User: Which surface of the target does this minibinder cover? The target is a short-chain dehydrogenase/reductase (SDR) from Arcella intermedia.

Target sequence: MGVPSVLIYNAAARRLIVQGICDVSTEEFINFWKINCLGAFFWSREVLPEMKMNQSGTIIFTGATSSLRSLAGLASFSVGKFGLRSLSQSIAREVGPSGIHVAHVIIDGKVDVPLVRKYVEKQKIPDISWMSPSDIADQYWAIHKQPKSTWTYELDLRPFDEPMTAKM

Starting binder: MREFVEEVNGLLANKDGSEVRFSVVEVRDEDGEILMSALNVVFNSDVSDEIQRRLIREVLRLIGSDPEEVSEALSEVLD

Predicted starting complex, target first:
């Protein structure tokens, strides 16, 4: 690989099963942490040496509602997402002075892609409050192009028409 | 519940030295349904701004896509 410019680590739930804490297997807990957090650590460690040498680069970690709010029954997913958020903060502070922009983007809503549409239909979730993948991507691009004097560390993206109680 | 984790890696390159490395990791239940997936993408500095922007748009569009779909879509942008 040549000199890395951008890393996007995009771990997302496709179908979450609400489970009581006593029903969560150790294997499930570890696997969700691995895919949400451990993988982000591995990929960061892969790209950072050359980004530091070049004094440039952008790393964007994709978070979710569960990065901010741990709901009952979603412990395994939320532990991984909180871990990712914590990792992003630590890396951002360490490598920012080396010219490397690390940002955590919370996709705090439903993304309009076929897999999510199928899930929403199956679960009879209201057909409103959709987030466009291309609109989200434009925010990722904007982060990559931000001037160094005012970098985003964390961005929470929400659809404009969400129910008032959905986030609290 | 039994879970199955699978990882596929790819490296895409063109003549101009543009390189995209990606991985798709899937966690599935015993019925084969995806519980979680991760799409990780790295672009090198030789990729132009216009192509990087298009790659980022594809990455967000490809949420939930299988590794072959990801490889085809990203390769088409590099083409």

Model: It covers the target's first strand and the helices flanking it. The binder's third strand pairs with that strand, while its helix lies against target A137, Y140 and W141. All structures and binding effects here are computed, not measured.

User: Each trial is compared with the parent, the best binder so far. Summarise the effect of L39→Y + G64→E.

Model: Greatly reduced predicted binding. Binder position 39 keeps its backbone hydrogen bond to target N10, while loop residue 64 goes from grazing target R14 and L115 to pressing against them and A12. Losing glycine's flexibility may hurt, but neither swap is tested alone.

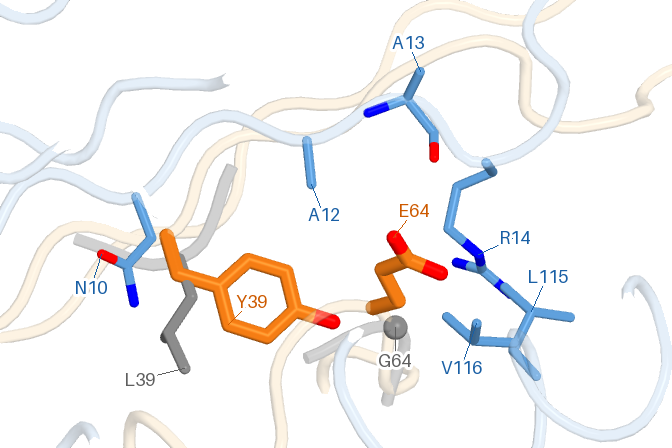
L39→Y + G64→E near target N10, R14 and L115, with old side chains gray, new ones orange and target residues blue. Dashes in these pictures mark polar contacts in a single prediction; the discussion ignores those that don't recur across predictions.

User: Good or bad for binding: I56→P?

Model: Bad, by prediction. This helix position loses target Y140 and W141, keeping I8 and A137, and salt bridges to target D138 and K145 vanish. Proline probably distorts the helix while covering less hydrophobic surface.

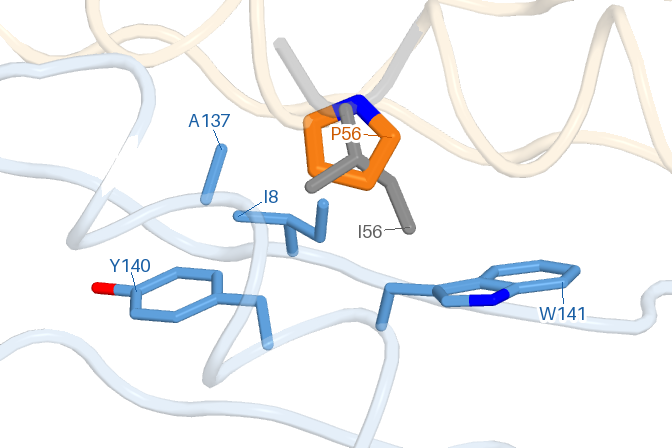
I56→P beside target I8, A137, Y140 and W141.

User: What is the expected effect of R21→A + I63→F?

Model: Essentially none is expected. Binder strand position 21 trades a salt bridge with target E46 for contact with target M1. In the loop, phenylalanine extends beyond target V113 to A12 and V116. A loss and a gain might cancel.

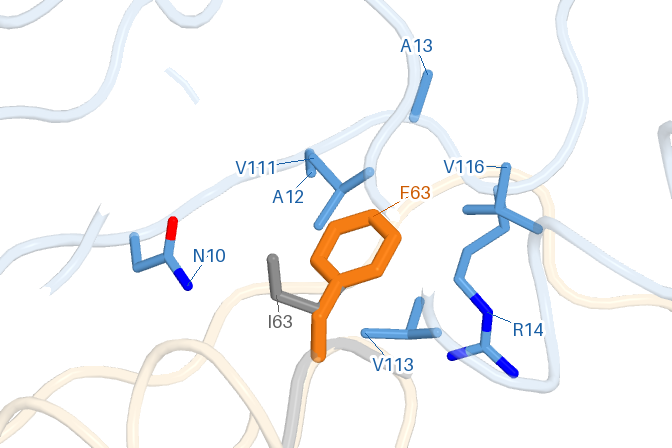
I63→F near target A12, V113 and V116.

User: Summarise S23→W + I34→Q.

Model: Reduced predicted binding. Binder strand position 23 still meets target W43, and loop position 34 still meets target R14, so these contacts don't explain the drop.

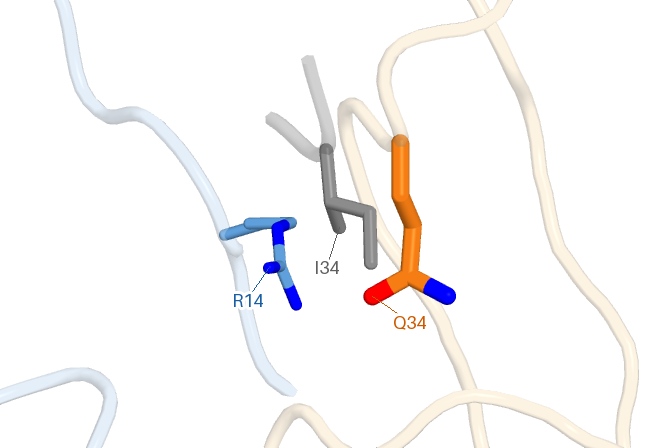
I34→Q beside target R14.

User: Is L60→I good or bad?

Model: Neither, as modelled. Both isomers fit the helix against target P133, I136, A137 and Y140, suggesting that this hydrophobic patch tolerates either branching pattern.

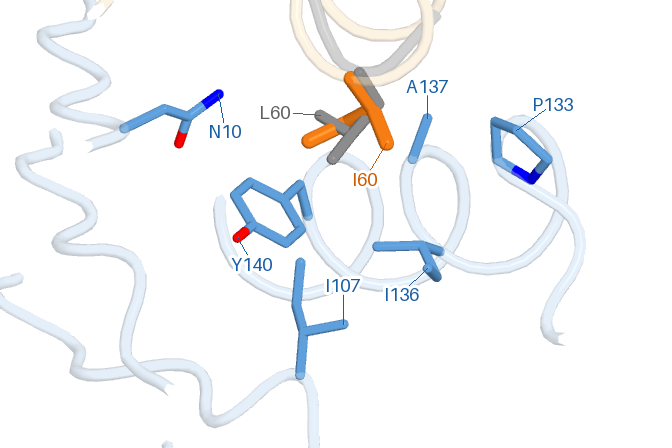
L60→I against target P133, I136, A137 and Y140.

User: What should I expect from D29→S + E33→H?

Model: No appreciable change in predicted binding. Binder strand position 29 loses its salt bridge to target R15, while the loop histidine leans on that arginine, which glutamate only brushed. The bridge may be dispensable or compensated.

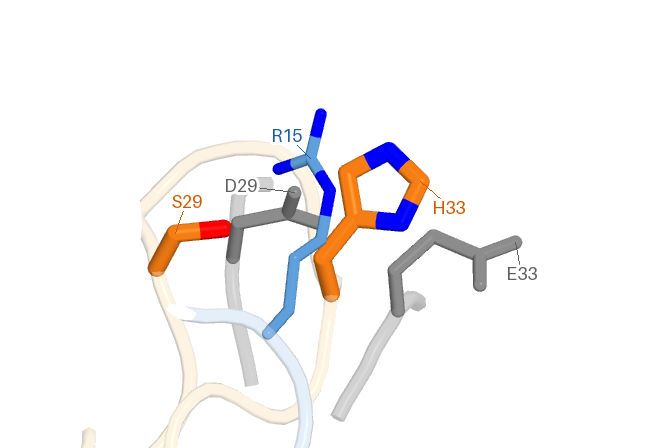
D29→S + E33→H around target R15.

User: Sum up V59→P.

Model: Reduced binding is predicted. Valine only skims target I8 and N10. Proline gains a backbone hydrogen bond to N10, but binder R57 loses its salt bridge to target D138. Again, proline probably disturbs the helix.

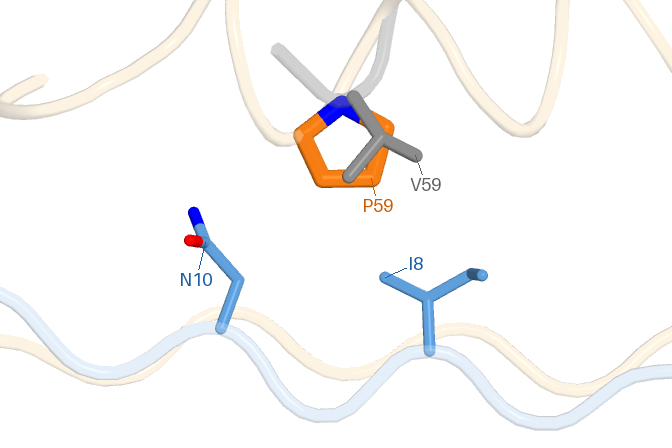
V59→P near target I8 and N10.

User: Good or bad: E19→V?

Model: Neither, by prediction. This strand position goes from grazing target M1 and G2 to resting on M1. Contact with a chain end, often mobile, may be worth little.

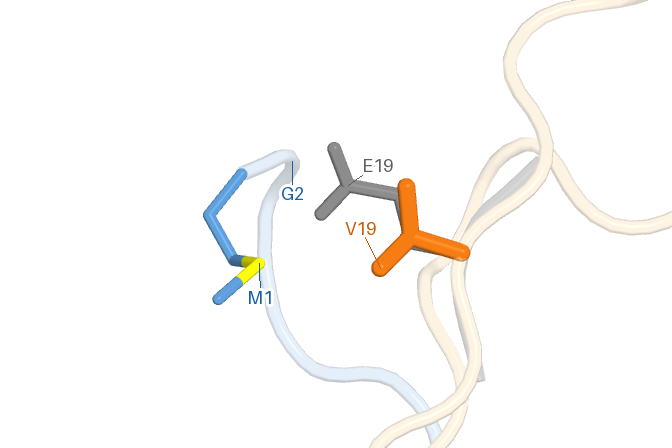
E19→V beside target M1 and G2.

User: What is N40→S expected to do?

Model: It is expected to leave binding about the same. On the pairing strand, serine keeps asparagine's contacts with target Y9 and W43 and adds a hydrogen bond to W43. Either small polar residue seems adequate.

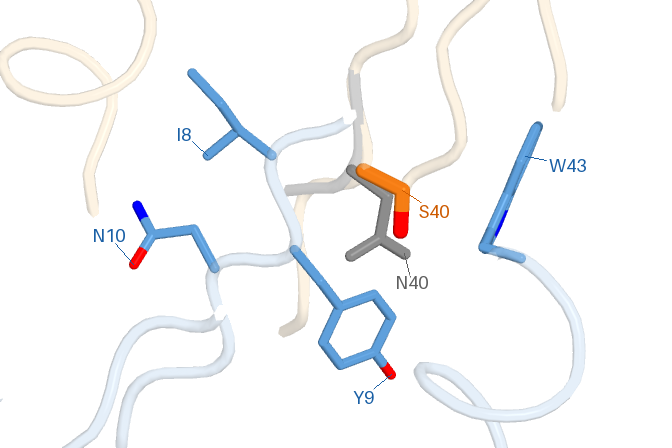
N40→S beside target Y9 and W43.

User: Summarise R53→S.

Model: Essentially unaltered predicted binding. This helix position loses its salt bridge to target D138 but still touches W141. Binder R57 also pairs with D138, perhaps softening the loss.

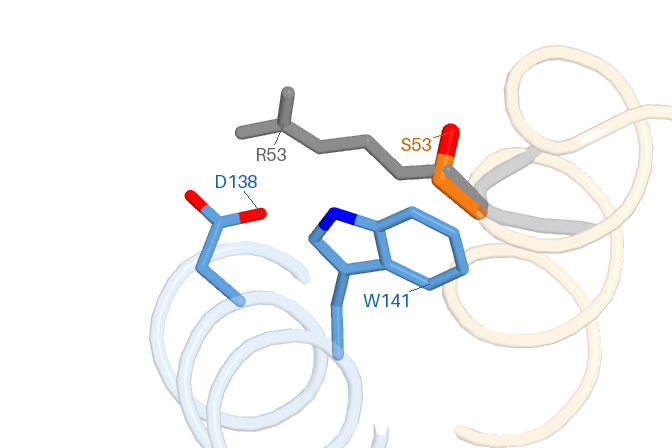
R53→S near target D138 and W141.

User: Is I34→Q alone good or bad?

Model: Neither, as computed. Isoleucine rests against target R14, whereas glutamine only brushes R14 and L115. That points to S23→W in the earlier pair, perhaps because tryptophan is too bulky beside target W43.

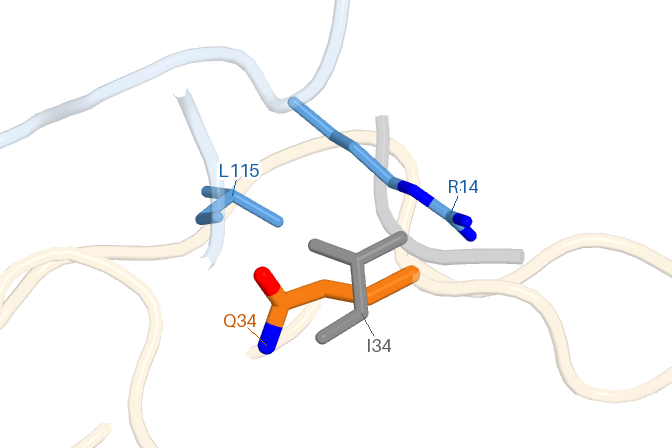
I34→Q near target R14 and L115.

User: What is the expected effect of I56→L?

Model: Little or none is expected. Leucine loses target A137 but keeps I8, Y140 and W141. Unlike proline, it suits a helix and still reaches the aromatic rings, which probably explains the tolerance.

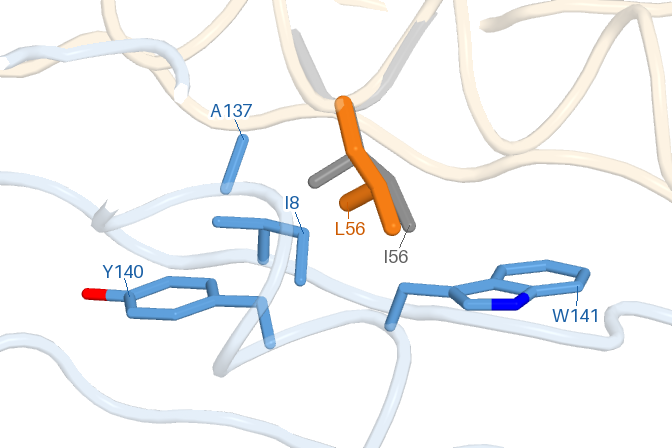
I56→L among target I8, A137, Y140 and W141.

User: Summarise L39→A + G64→E.

Model: Greatly reduced predicted binding. Alanine keeps the backbone bond to target N10, and glutamate again moves against target L115, with a backbone hydrogen bond to R14. G64→E is the common suspect in both large drops, though binder L39 could also be hard to replace.

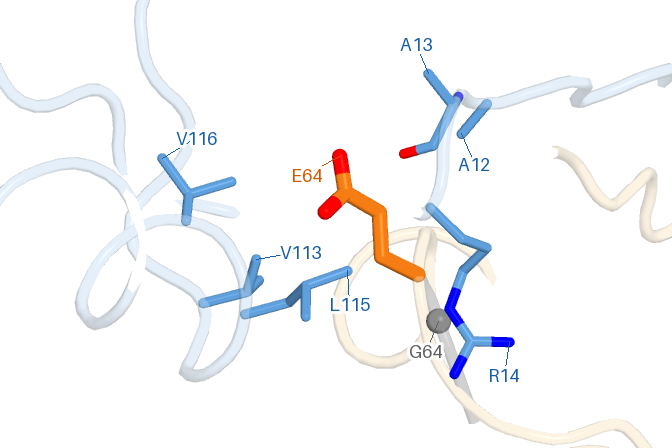
G64→E near target R14 and L115.

User: Good or bad: S45→L?

Model: Good, by prediction, and this becomes the parent. Just past the pairing strand, serine offers only a backbone hydrogen bond to target V3. Leucine keeps it and also nestles against target V3 and S5, plausibly securing the strand's end with nonpolar contact.

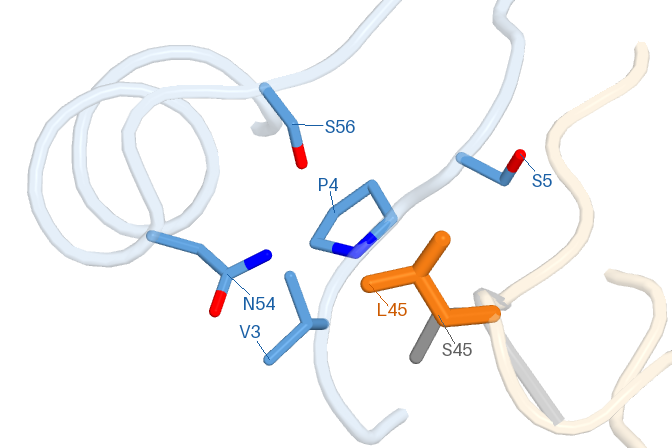
S45→L beside target V3 and S5.

User: What do you expect from R2→Y on this parent?

Model: It is expected to diminish binding. Near the binder's N-terminus, arginine grazes target E27, whereas tyrosine finds no lasting partner, and binder E3 loses contact with target E28 and N31. Removing a positive charge near this acidic patch may unsettle the segment.

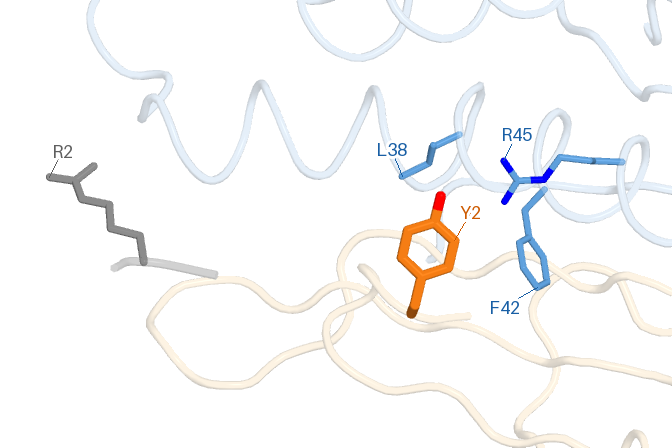
R2→Y, with the old binder overlaid on the new pose, and target L38, F42 and R45.

User: Sum up R57→E.

Model: Predicted binding is about unaltered. This helix position loses its salt bridge to target D138, keeps A137 and adds S134. Tolerating a charge reversal suggests that the bridge contributes little.

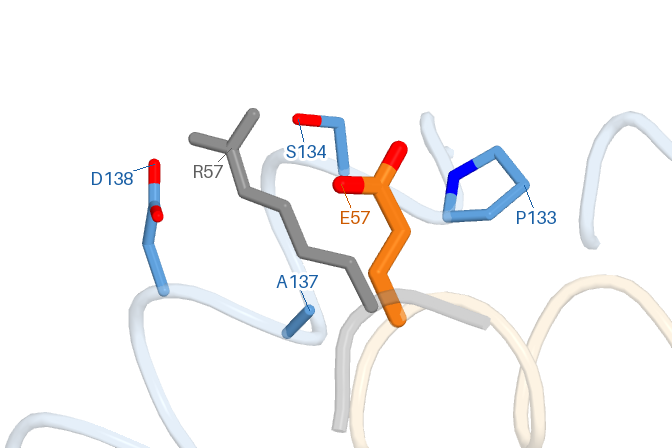
R57→E near target S134, A137 and D138.

User: Good or bad: I34→Y + R57→Y?

Model: Very bad, as modelled. Binder Y34 still meets target R14, while Y57 loses the bridge to target D138 and touches S134 and A137. Glutamate did likewise harmlessly, so aromatic bulk at either position is a likelier cause than the lost bridge.

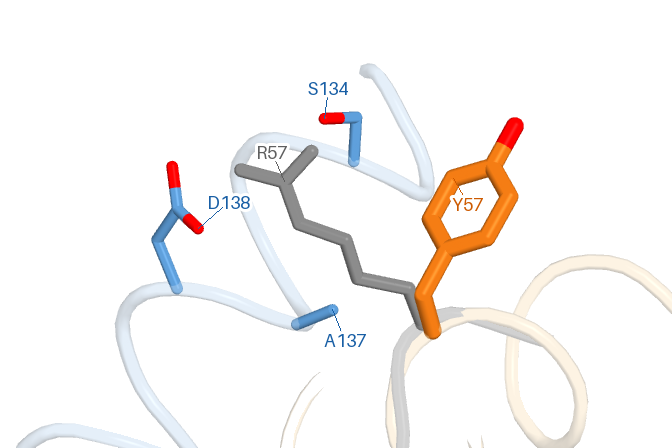
R57→Y near target S134, A137 and D138.

User: What is the expected effect of E3→T + V41→A?

Model: It is expected to enhance binding, and both swaps are kept. On the binder's first strand, threonine removes a negative charge beside target E28, retains the hydrogen bond to N31 and adds backbone bonds to E27 and N31. Binder M1 also settles against target I17, S25 and E28. Position 41 keeps its backbone bond to target I8. Relieved repulsion is plausible, but neither swap is isolated.

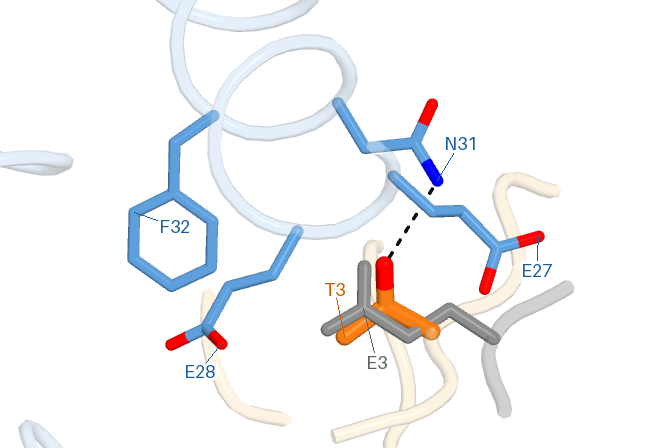
E3→T beside target E27, E28 and N31.

User: Which design is best overall?

Model: The one carrying E3→T + V41→A + S45→L, which has a confidently predicted interface and better predicted binding than the start.

Final binder: MRTFVEEVNGLLANKDGSEVRFSVVEVRDEDGEILMSALNAVFNLDVSDEIQRRLIREVLRLIGSDPEEVSEALSEVLD

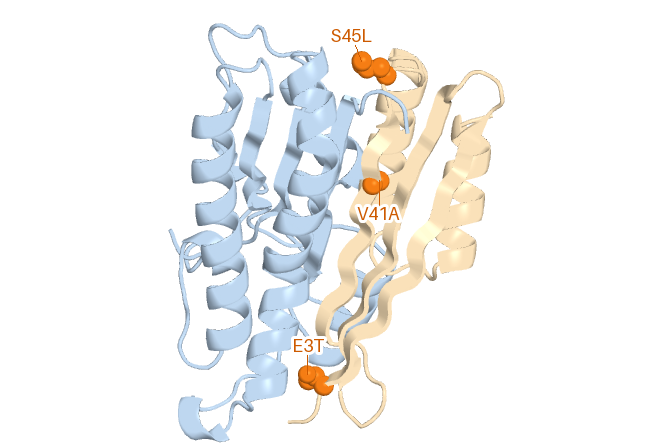
The final complex, with the target pale blue, the binder pale orange and side chains that differ from the start as orange spheres.

User: So what does this target want from a binder?

Model: The predictions favor backbone pairing from binder residues 35 to 45 along target V3 to R15, ending with a leucine against target V3 and S5. Hydrophobic side chains accompany it, though these are untested: binder M36 near target F32, I35 and F77, and binder V42 near target L7, W43 and V47.

On the binder's helix, they favor leucine or isoleucine at 56 and 60, facing the patch around target Y140. Beside target E27 and E28, they favor keeping binder R2 and, tentatively, a neutral polar residue at 3. Individual salt bridges to target R15, E46 and D138 appear negotiable.

They disfavor proline in the helix, tyrosine at binder position 2 and probably tryptophan at 23. Also avoid tyrosines at 34 and 57 together, and replacing binder G64 with glutamate while changing L39.